Side-chain replacements in an antibody Fv against a Shewanella DUF2384 domain-containing protein

Target sequence: MVDVSKSRELLEKAIGQYFSENEKKYIYPLLLNWSGNADNIISWFENEPIPAFGNKTAKSLCGSGQAEQVIEYLKAIESGGFA

Starting Fv: VH: EVKLHQSGAELVNPGASVKISCKAPGYSSLFNFMEWVKQRPGHGLEWIGEIILNKDKTNYNEKFKDKATFTADTSSNTAYMQLSSLTSDDSAVYYCAKILDGYWGQGTTVTVSS VL: DIELTQSPSSMYASLGERVTITCKASQDVSNLLNWFQQKPGKSPKTLIYHASYLADGVPSRFSGSGSGQDYSLIISSLEFEDMGIYYCLQFSSPPRTFGGGTKLELK

The two are predicted to dock like this:
Amino acid sequence: MVDVSKSRELLEKAIGQYFSENEKKYIYPLLLNWSGNADNIISWFENEPIPAFGNKTAKSLCGSGQAEQVIEYLKAIESGGFA
Amino acid sequence: EVKLHQSGAELVNPGASVKISCKAPGYSSLFNFMEWVKQRPGHGLEWIGEIILNKDKTNYNEKFKDKATFTADTSSNTAYMQLSSLTSDDSAVYYCAKILDGYWGQGTTVTVSS
Amino acid sequence: DIELTQSPSSMYASLGERVTITCKASQDVSNLLNWFQQKPGKSPKTLIYHASYLADGVPSRFSGSGSGQDYSLIISSLEFEDMGIYYCLQFSSPPRTFGGGTKLELK
Repeated sequence: MVDVSKSRELLEKAIGQYFSENEKKYIYPLLLNWSGNADNIISWFENEPIPAFGNKTAKSLCGSGQAEQVIEYLKAIESGGFA
Repeated sequence: EVKLHQSGAELVNPGASVKISCKAPGYSSLFNFMEWVKQRPGHGLEWIGEIILNKDKTNYNEKFKDKATFTADTSSNTAYMQLSSLTSDDSAVYYCAKILDGYWGQGTTVTVSS
Repeated sequence: DIELTQSPSSMYASLGERVTITCKASQDVSNLLNWFQQKPGKSPKTLIYHASYLADGVPSRFSGSGSGQDYSLIISSLEFEDMGIYYCLQFSSPPRTFGGGTKLELK
């Protein structure tokens, strides 16, 4: 079982400004399911190039108004687009 | 740069099985997955499905769920696709891919003899 | 499954010509559509992601447009190296599906 209470608080502080409350209901469980460690998720968000977006980071994309595209990318990876 | 390396071409008899490998060295552990695509000569591309290596999860296109089986060896970062009960309709080039990331293997040609 | 209908299925074009290839989806795919180029004996290469974003290393003569169900790939001035087969892909609803392809040949 993933301890989500502390990890969610860390995510909210680091990345919460980029997402609406409805988006957070989807994206926080998705990210925590990929990694139970908020520090790994934050490091990915801030530092890891995403080849699908010209090697920009998720932080850069969200900062330039492409948060929706980041969310749809993550949906597509996890489920092949399955709802 | 991530490069996907697939196993070599296969010539097989009808009714047999074949197992194709796809190795992806040096990939991030946060999103460790592999997709599979079929391409028949003169036909388009068909998404077979995906395996998510670090979550032990598979998502199959319903069309292929009784034909393809995905497995993986996380220690070697290698994904496998087994095709069973082969017929001439299974003769195709098979790709492993991270489609949205733009990474494709070189393709593996499977030829089912008649 | 979402069907993607590409038009035309094949075409001839001259060097320097503006080429437009269309992809019509059977339902709204909300710009979750990519374009690929495939040359004989080679694996596909991504040209356009998310309907309109140019992939890294792809020449600026390529562009994508569209929304909803109707999408286009545009080559502003055709070059010899642009010959090949072009595919659209949707990833809005499972399973992921490709268009039937458009073969582009030199006139």

The starting Fv covered a helical face of the target that included W34, W44, L74, A76 and I77, along with loop residues around P51 and G80. Binder residues are marked HC (heavy chain) or LC (light chain) and numbered sequentially along each chain. All structures and effects on binding described here were computed, and none was measured in a laboratory.

Variant 1. The HC N54Y variant was predicted to be less able to bind the target than the starting design. The asparagine in CDR-H2 had rested against target W34, and with tyrosine the complex could not be placed reliably. The ring may have been too bulky for that spot. The starting design remained the running best.

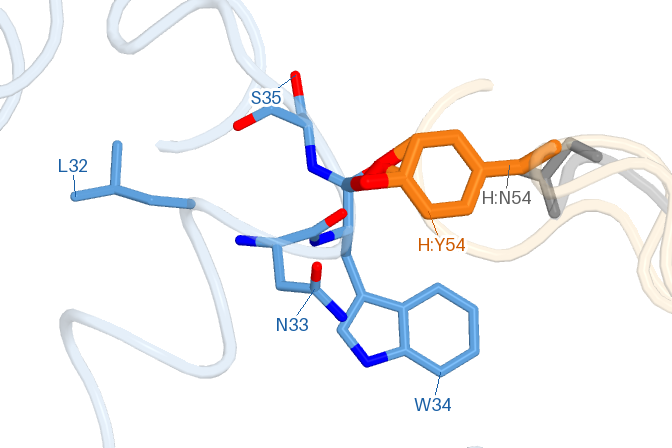
HC N54Y near target L32, N33, W34 and S35, with the old side chain in gray, the new one in orange and target residues in blue. Dashes in these pictures mark polar contacts in a single prediction; the text counts only contacts that most of the models share.

Variant 2. Introducing HC D101M lowered the predicted affinity. This CDR-H3 aspartate had lain against target P51 and hydrogen-bonded to target Y73. Methionine gave no dependable binding geometry, perhaps because it lacks the short side chain and carboxylate that had met the tyrosine. The replacement was dropped.

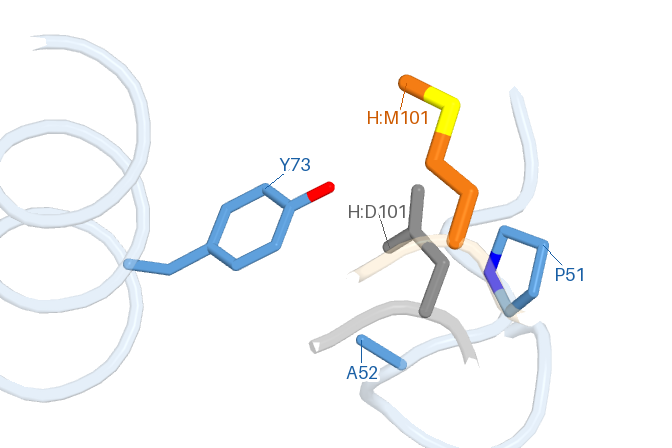
HC D101M with target P51, A52 and Y73.

Variant 3. With HC F33Y, the result was essentially no shift in predicted binding. Either ring in CDR-H1 sat against target I77, so the added hydroxyl seemed to be tolerated. Elsewhere, HC Y27 reached target P51, and hydrogen bonds joined the HC S29 backbone to target E48 and HC D101 to the target A52 backbone. These brought no evident benefit, and phenylalanine stayed.

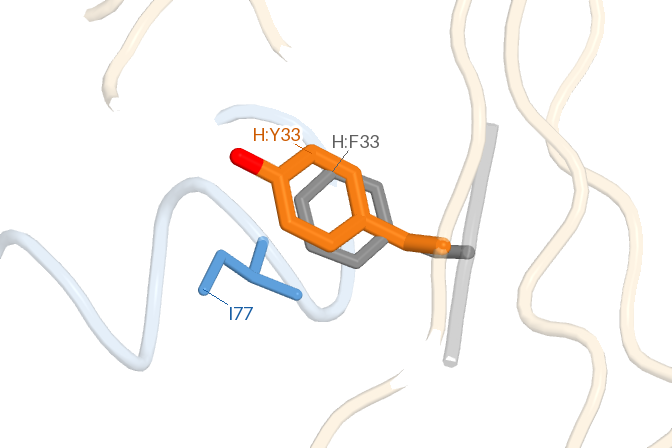
HC F33Y beside target I77.

Variant 4. Modeling suggested that, upon HC D101L, the binder lost affinity. Where aspartate had engaged target P51 and Y73, leucine left the binding geometry uncertain. Both a flexible and a branched nonpolar residue had now fared worse, suggesting that hydrophobic bulk could not stand in for the aspartate, which was kept.

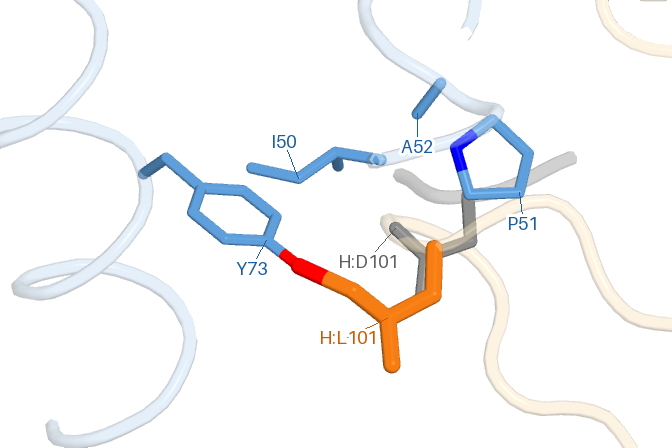
HC D101L with target I50, P51, A52 and Y73.

Variant 5. When HC N59R and LC S92G were introduced, predicted binding improved. In CDR-H2, the longer arginine hydrogen-bonded to the backbone of target S79, whereas asparagine had used that of E78. In CDR-L3, serine had only grazed target G81, and glycine only grazed S79. HC L100 gained contact with target I77 and LC Y53 with target F53, while LC R96 lost its hydrogen bond to the target A76 backbone. Neither replacement could be credited alone, and both entered the running best.

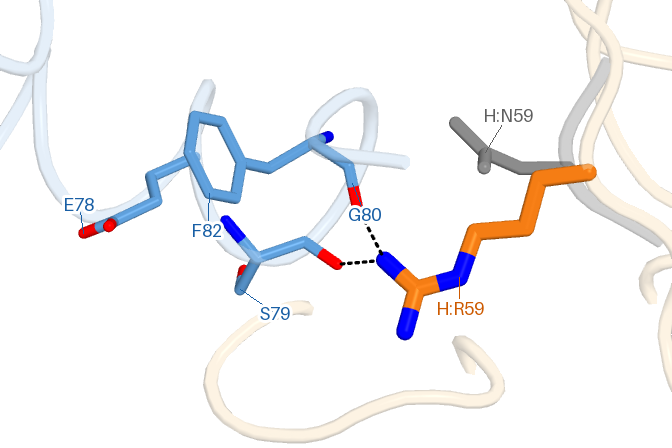
HC N59R with target E78, S79, G80 and F82, the old binder superimposed on the new pose.

Variant 6. The variant combining HC S29D and LC R96W was predicted to be far less able to bind. The serine had hydrogen-bonded to target E48, and the arginine had brushed target A76 and G80. No reliable complex emerged. Repulsion between aspartate and target E48, or crowding by tryptophan, could have been responsible. Both replacements were discarded.

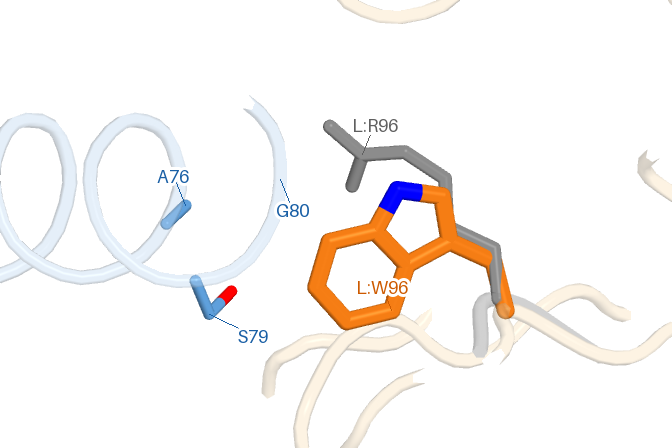
LC R96W with target A76, S79 and G80, the variant superimposed on the earlier design's pose.

Variant 7. Introducing HC D101E and LC S30R lowered the computed affinity. Glutamate kept the contact with target P51 but lost the hydrogen bond to target Y73. The CDR-L1 arginine formed a salt bridge with target E72, which serine had scarcely reached. The extra length of glutamate may have cost more than the bridge returned, although the two effects were not separated. Neither was carried forward.

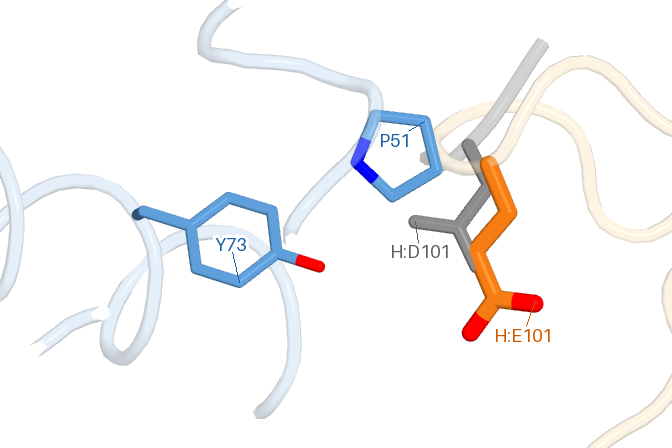
HC D101E with target P51 and Y73.

Variant 8. With HC F31W came a decline in predicted binding. The CDR-H1 phenylalanine had nestled among target W34, W44, L74 and I77, and tryptophan kept these partners while adding target L31. However, LC Y49 left target P51, and HC R59 traded its hydrogen bond to the target S79 backbone for contact with F82. The larger ring may have disturbed the seating of the Fv, and phenylalanine was retained.

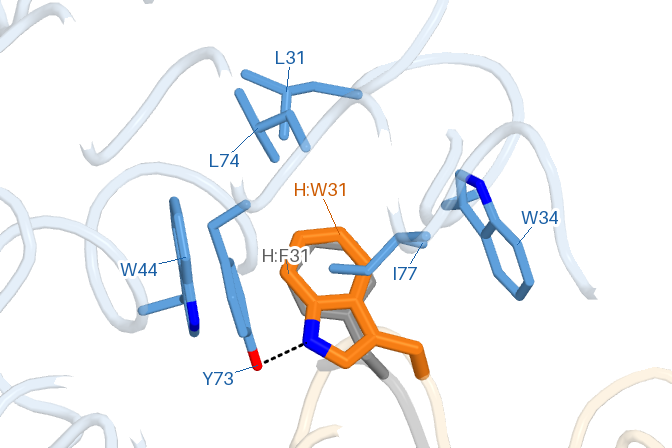
HC F31W among target L31, W34, W44, Y73, L74 and I77.

Variant 9. Modeling suggested that, upon LC Y53R, the binder gained a great deal of affinity. The CDR-L2 tyrosine had touched target F53 and Q69 and hydrogen-bonded to the latter, while arginine kept only F53. HC R59 also exchanged its bond to the target S79 backbone for contact with F82. These contacts did not explain so large a gain, though a positive charge near target E72 may have helped. This became the running best.

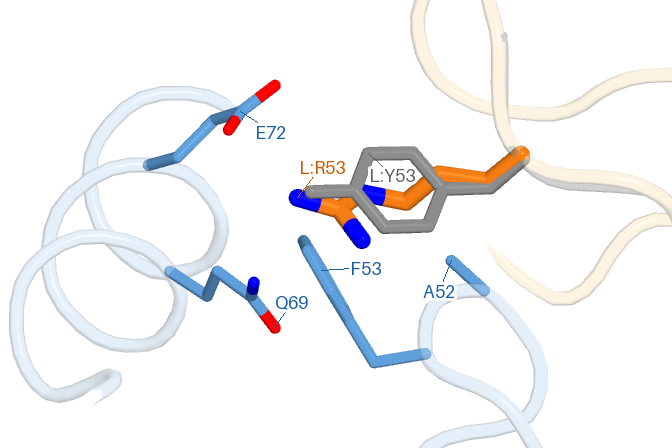
LC Y53R with target A52, F53, Q69 and E72.

Variant 10. When LC H50N and LC P94Y were introduced, predicted binding weakened sharply. The CDR-L2 histidine had leaned on target F53 and hydrogen-bonded to E72, whereas asparagine made no lasting contact. In CDR-L3, tyrosine replaced proline's contact with target F82 by lying against G80 and hydrogen-bonding to its backbone. HC L30 and HC K55 gained interactions with target W34, but HC R59 lost target F82 and LC F91 lost target A76. Removing the histidine was one plausible cause, and the pair was dropped.

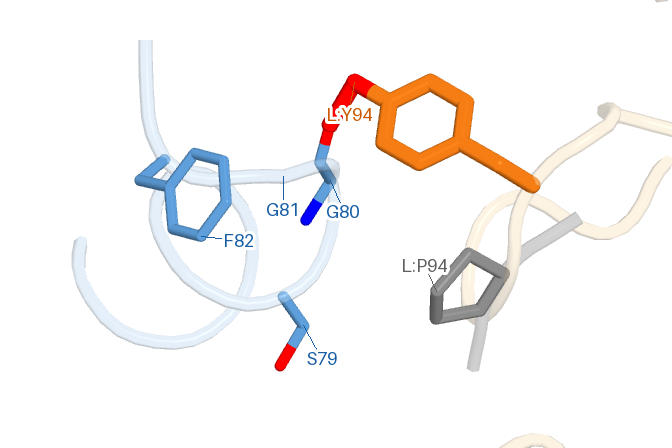
LC P94Y with target S79, G80, G81 and F82.

Variant 11. The variant carrying HC S28D and LC P94E was predicted to be much less able to bind. The serine had made only glancing contact with target E48, and the proline had rested on target F82. The new complex could not be placed with confidence. An acid near target E48, or a charge beside the F82 ring, may have been unfavorable. Neither replacement was kept.

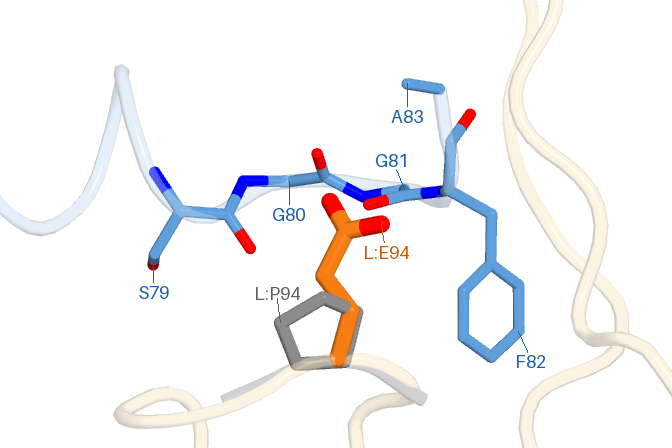
LC P94E with target S79 through A83, the variant superimposed on the earlier design's pose.

Variant 12. Introducing HC R59Y greatly lowered the predicted affinity. Arginine had lain along target G81 and F82, but tyrosine only skimmed G80. The Fv shifted, separating HC F31 and HC L100 from target I77 and LC Y49 from target P51. A rigid ring apparently could not follow this stretch of the target as the flexible arginine did. Arginine stayed.

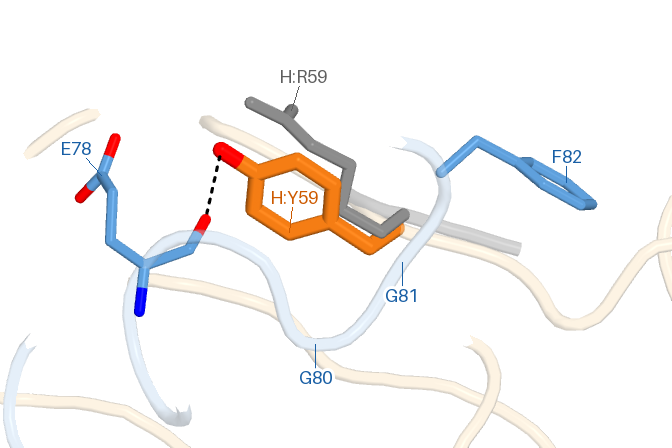
HC R59Y with target E78, G80, G81 and F82, the old binder superimposed on the new pose.

Variant 13. With LC L32M and LC P94L, the result was an improvement in predicted binding. The CDR-L1 methionine kept leucine's contact with target A76 and extended to K75. LC L94 settled against target G80 instead of F82, and HC R59 also lost F82. A closer nonpolar fit along this helix and its end was a possible reason, with each replacement's share unknown. Both joined the running best.

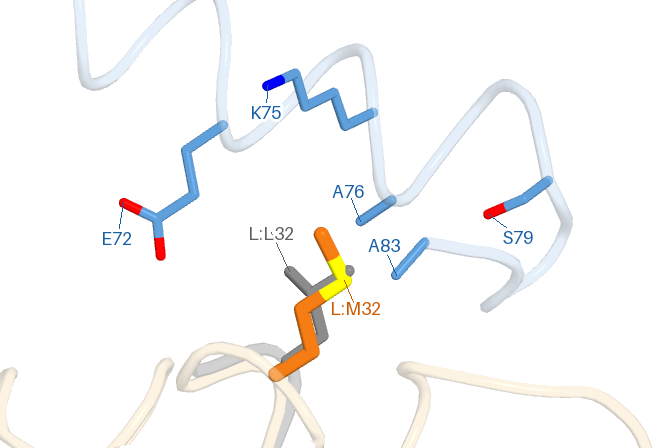
LC L32M with target E72, K75, A76, S79 and A83.

Variant 14. Modeling suggested that, upon LC R53Y, the binder lost much of its affinity. Arginine by now hydrogen-bonded to the target A52 backbone as well as touching F53. Tyrosine kept target F53 and regained its interactions with Q69, but lacked the backbone bond. LC H50 also lost its hydrogen bond to target E72, and HC L100 left target A76. The reversal agreed with variant 9, and arginine was retained.

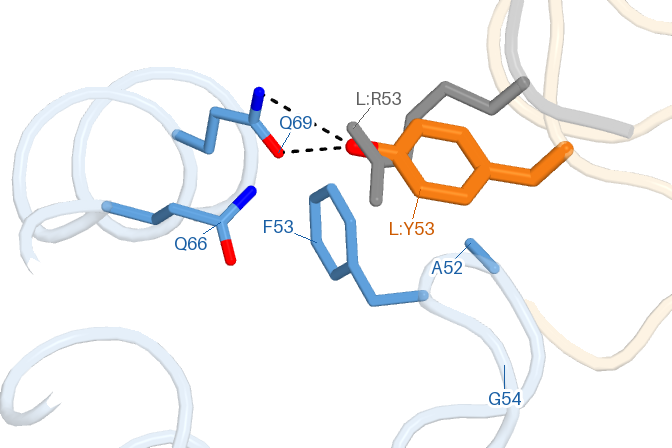
LC R53Y with target A52, F53, G54, Q66 and Q69.

Variant 15. When HC Y103R and LC H50R were introduced, computed binding weakened greatly. The CDR-H3 tyrosine had covered target P51, and its replacement found no stable partner. LC R50 still met target F53 but lacked histidine's hydrogen bond to E72. HC L30, HC F31 and HC F33 also lost target I41, Y73 and I77, respectively, suggesting that the disturbance spread to CDR-H1. The pair was set aside.

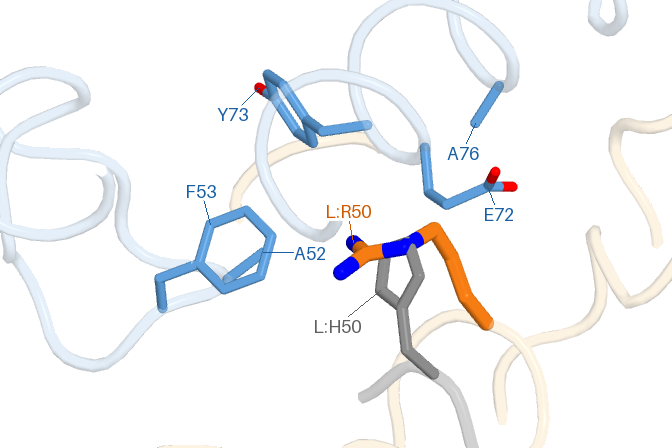
LC H50R with target A52, F53, E72, Y73 and A76.

Variant 16. The HC L30M variant was predicted to be about as able to bind as the running best. Both CDR-H1 residues lay against target I41 and W44 and hydrogen-bonded through their backbone to target E48. This patch appeared to accept either similarly sized nonpolar side chain, and leucine stayed.

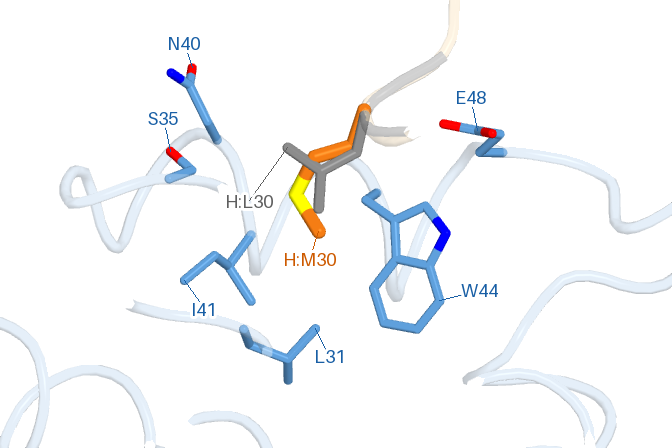
HC L30M with target L31, S35, N40, I41, W44 and E48.

Variant 17. Introducing HC K55R left the predicted affinity about the same. The CDR-H2 lysine had rested on target W34 and hydrogen-bonded to the N33 backbone. Arginine kept target W34 and exchanged the bond for contact with F82, seemingly an even trade. Lysine was kept.

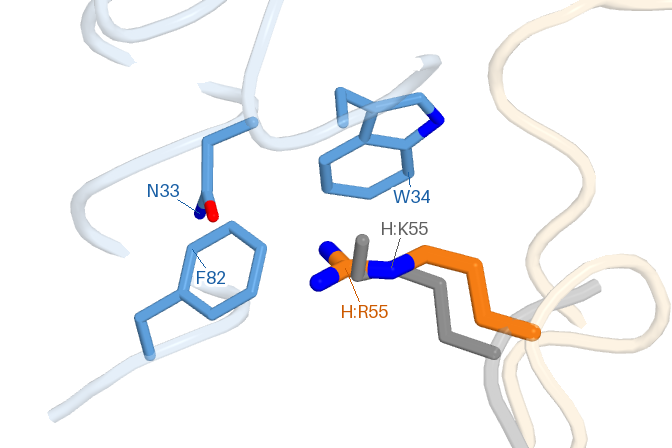
HC K55R with target N33, W34 and F82.

The best design overall was variant 13, which carried HC N59R, LC L32M, LC Y53R, LC S92G and LC P94L. It was predicted to bind far better than the start, with a confidently modeled interface.

Final Fv: VH: EVKLHQSGAELVNPGASVKISCKAPGYSSLFNFMEWVKQRPGHGLEWIGEIILNKDKTRYNEKFKDKATFTADTSSNTAYMQLSSLTSDDSAVYYCAKILDGYWGQGTTVTVSS VL: DIELTQSPSSMYASLGERVTITCKASQDVSNMLNWFQQKPGKSPKTLIYHASRLADGVPSRFSGSGSGQDYSLIISSLEFEDMGIYYCLQFGSLPRTFGGGTKLELK

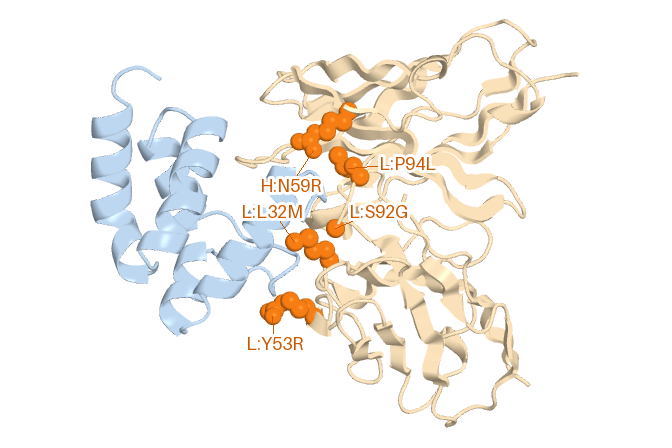
The whole final complex, with the target in pale blue, the binder in pale orange and side chains that differ from the start as orange spheres.

On the target's helical face, the predictions favored a nonpolar core. HC F31 sat among target W34, W44, Y73, L74 and I77, supported by HC F33, HC I52, HC L100 and LC F91. Its surroundings allowed some latitude: leucine or methionine at HC 30, phenylalanine or tyrosine at HC 33, and lysine or arginine at HC 55.

At the target's P51 to F53 loop, the clearest preference was for arginine over tyrosine at LC 53. Aspartate was favored at HC 101, although its hydrogen bond to target Y73 was absent from the final model. The favored design also kept LC H50 against target F53 and E72, and HC Y103 against target P51. Toward target G80, arginine suited HC 59 far better than tyrosine, while LC M32, LC G92 and LC L94 were supported only as members of pairs.

The predictions argued against bulkier aromatic residues at HC 31 and HC 54, and against methionine or leucine at HC 101. With less certainty, because these changes came in pairs, they also disfavored acids near target E48, glutamate at HC 101, tyrosine or glutamate at LC 94, tryptophan at LC 96, and giving up the rings of LC H50 or HC Y103.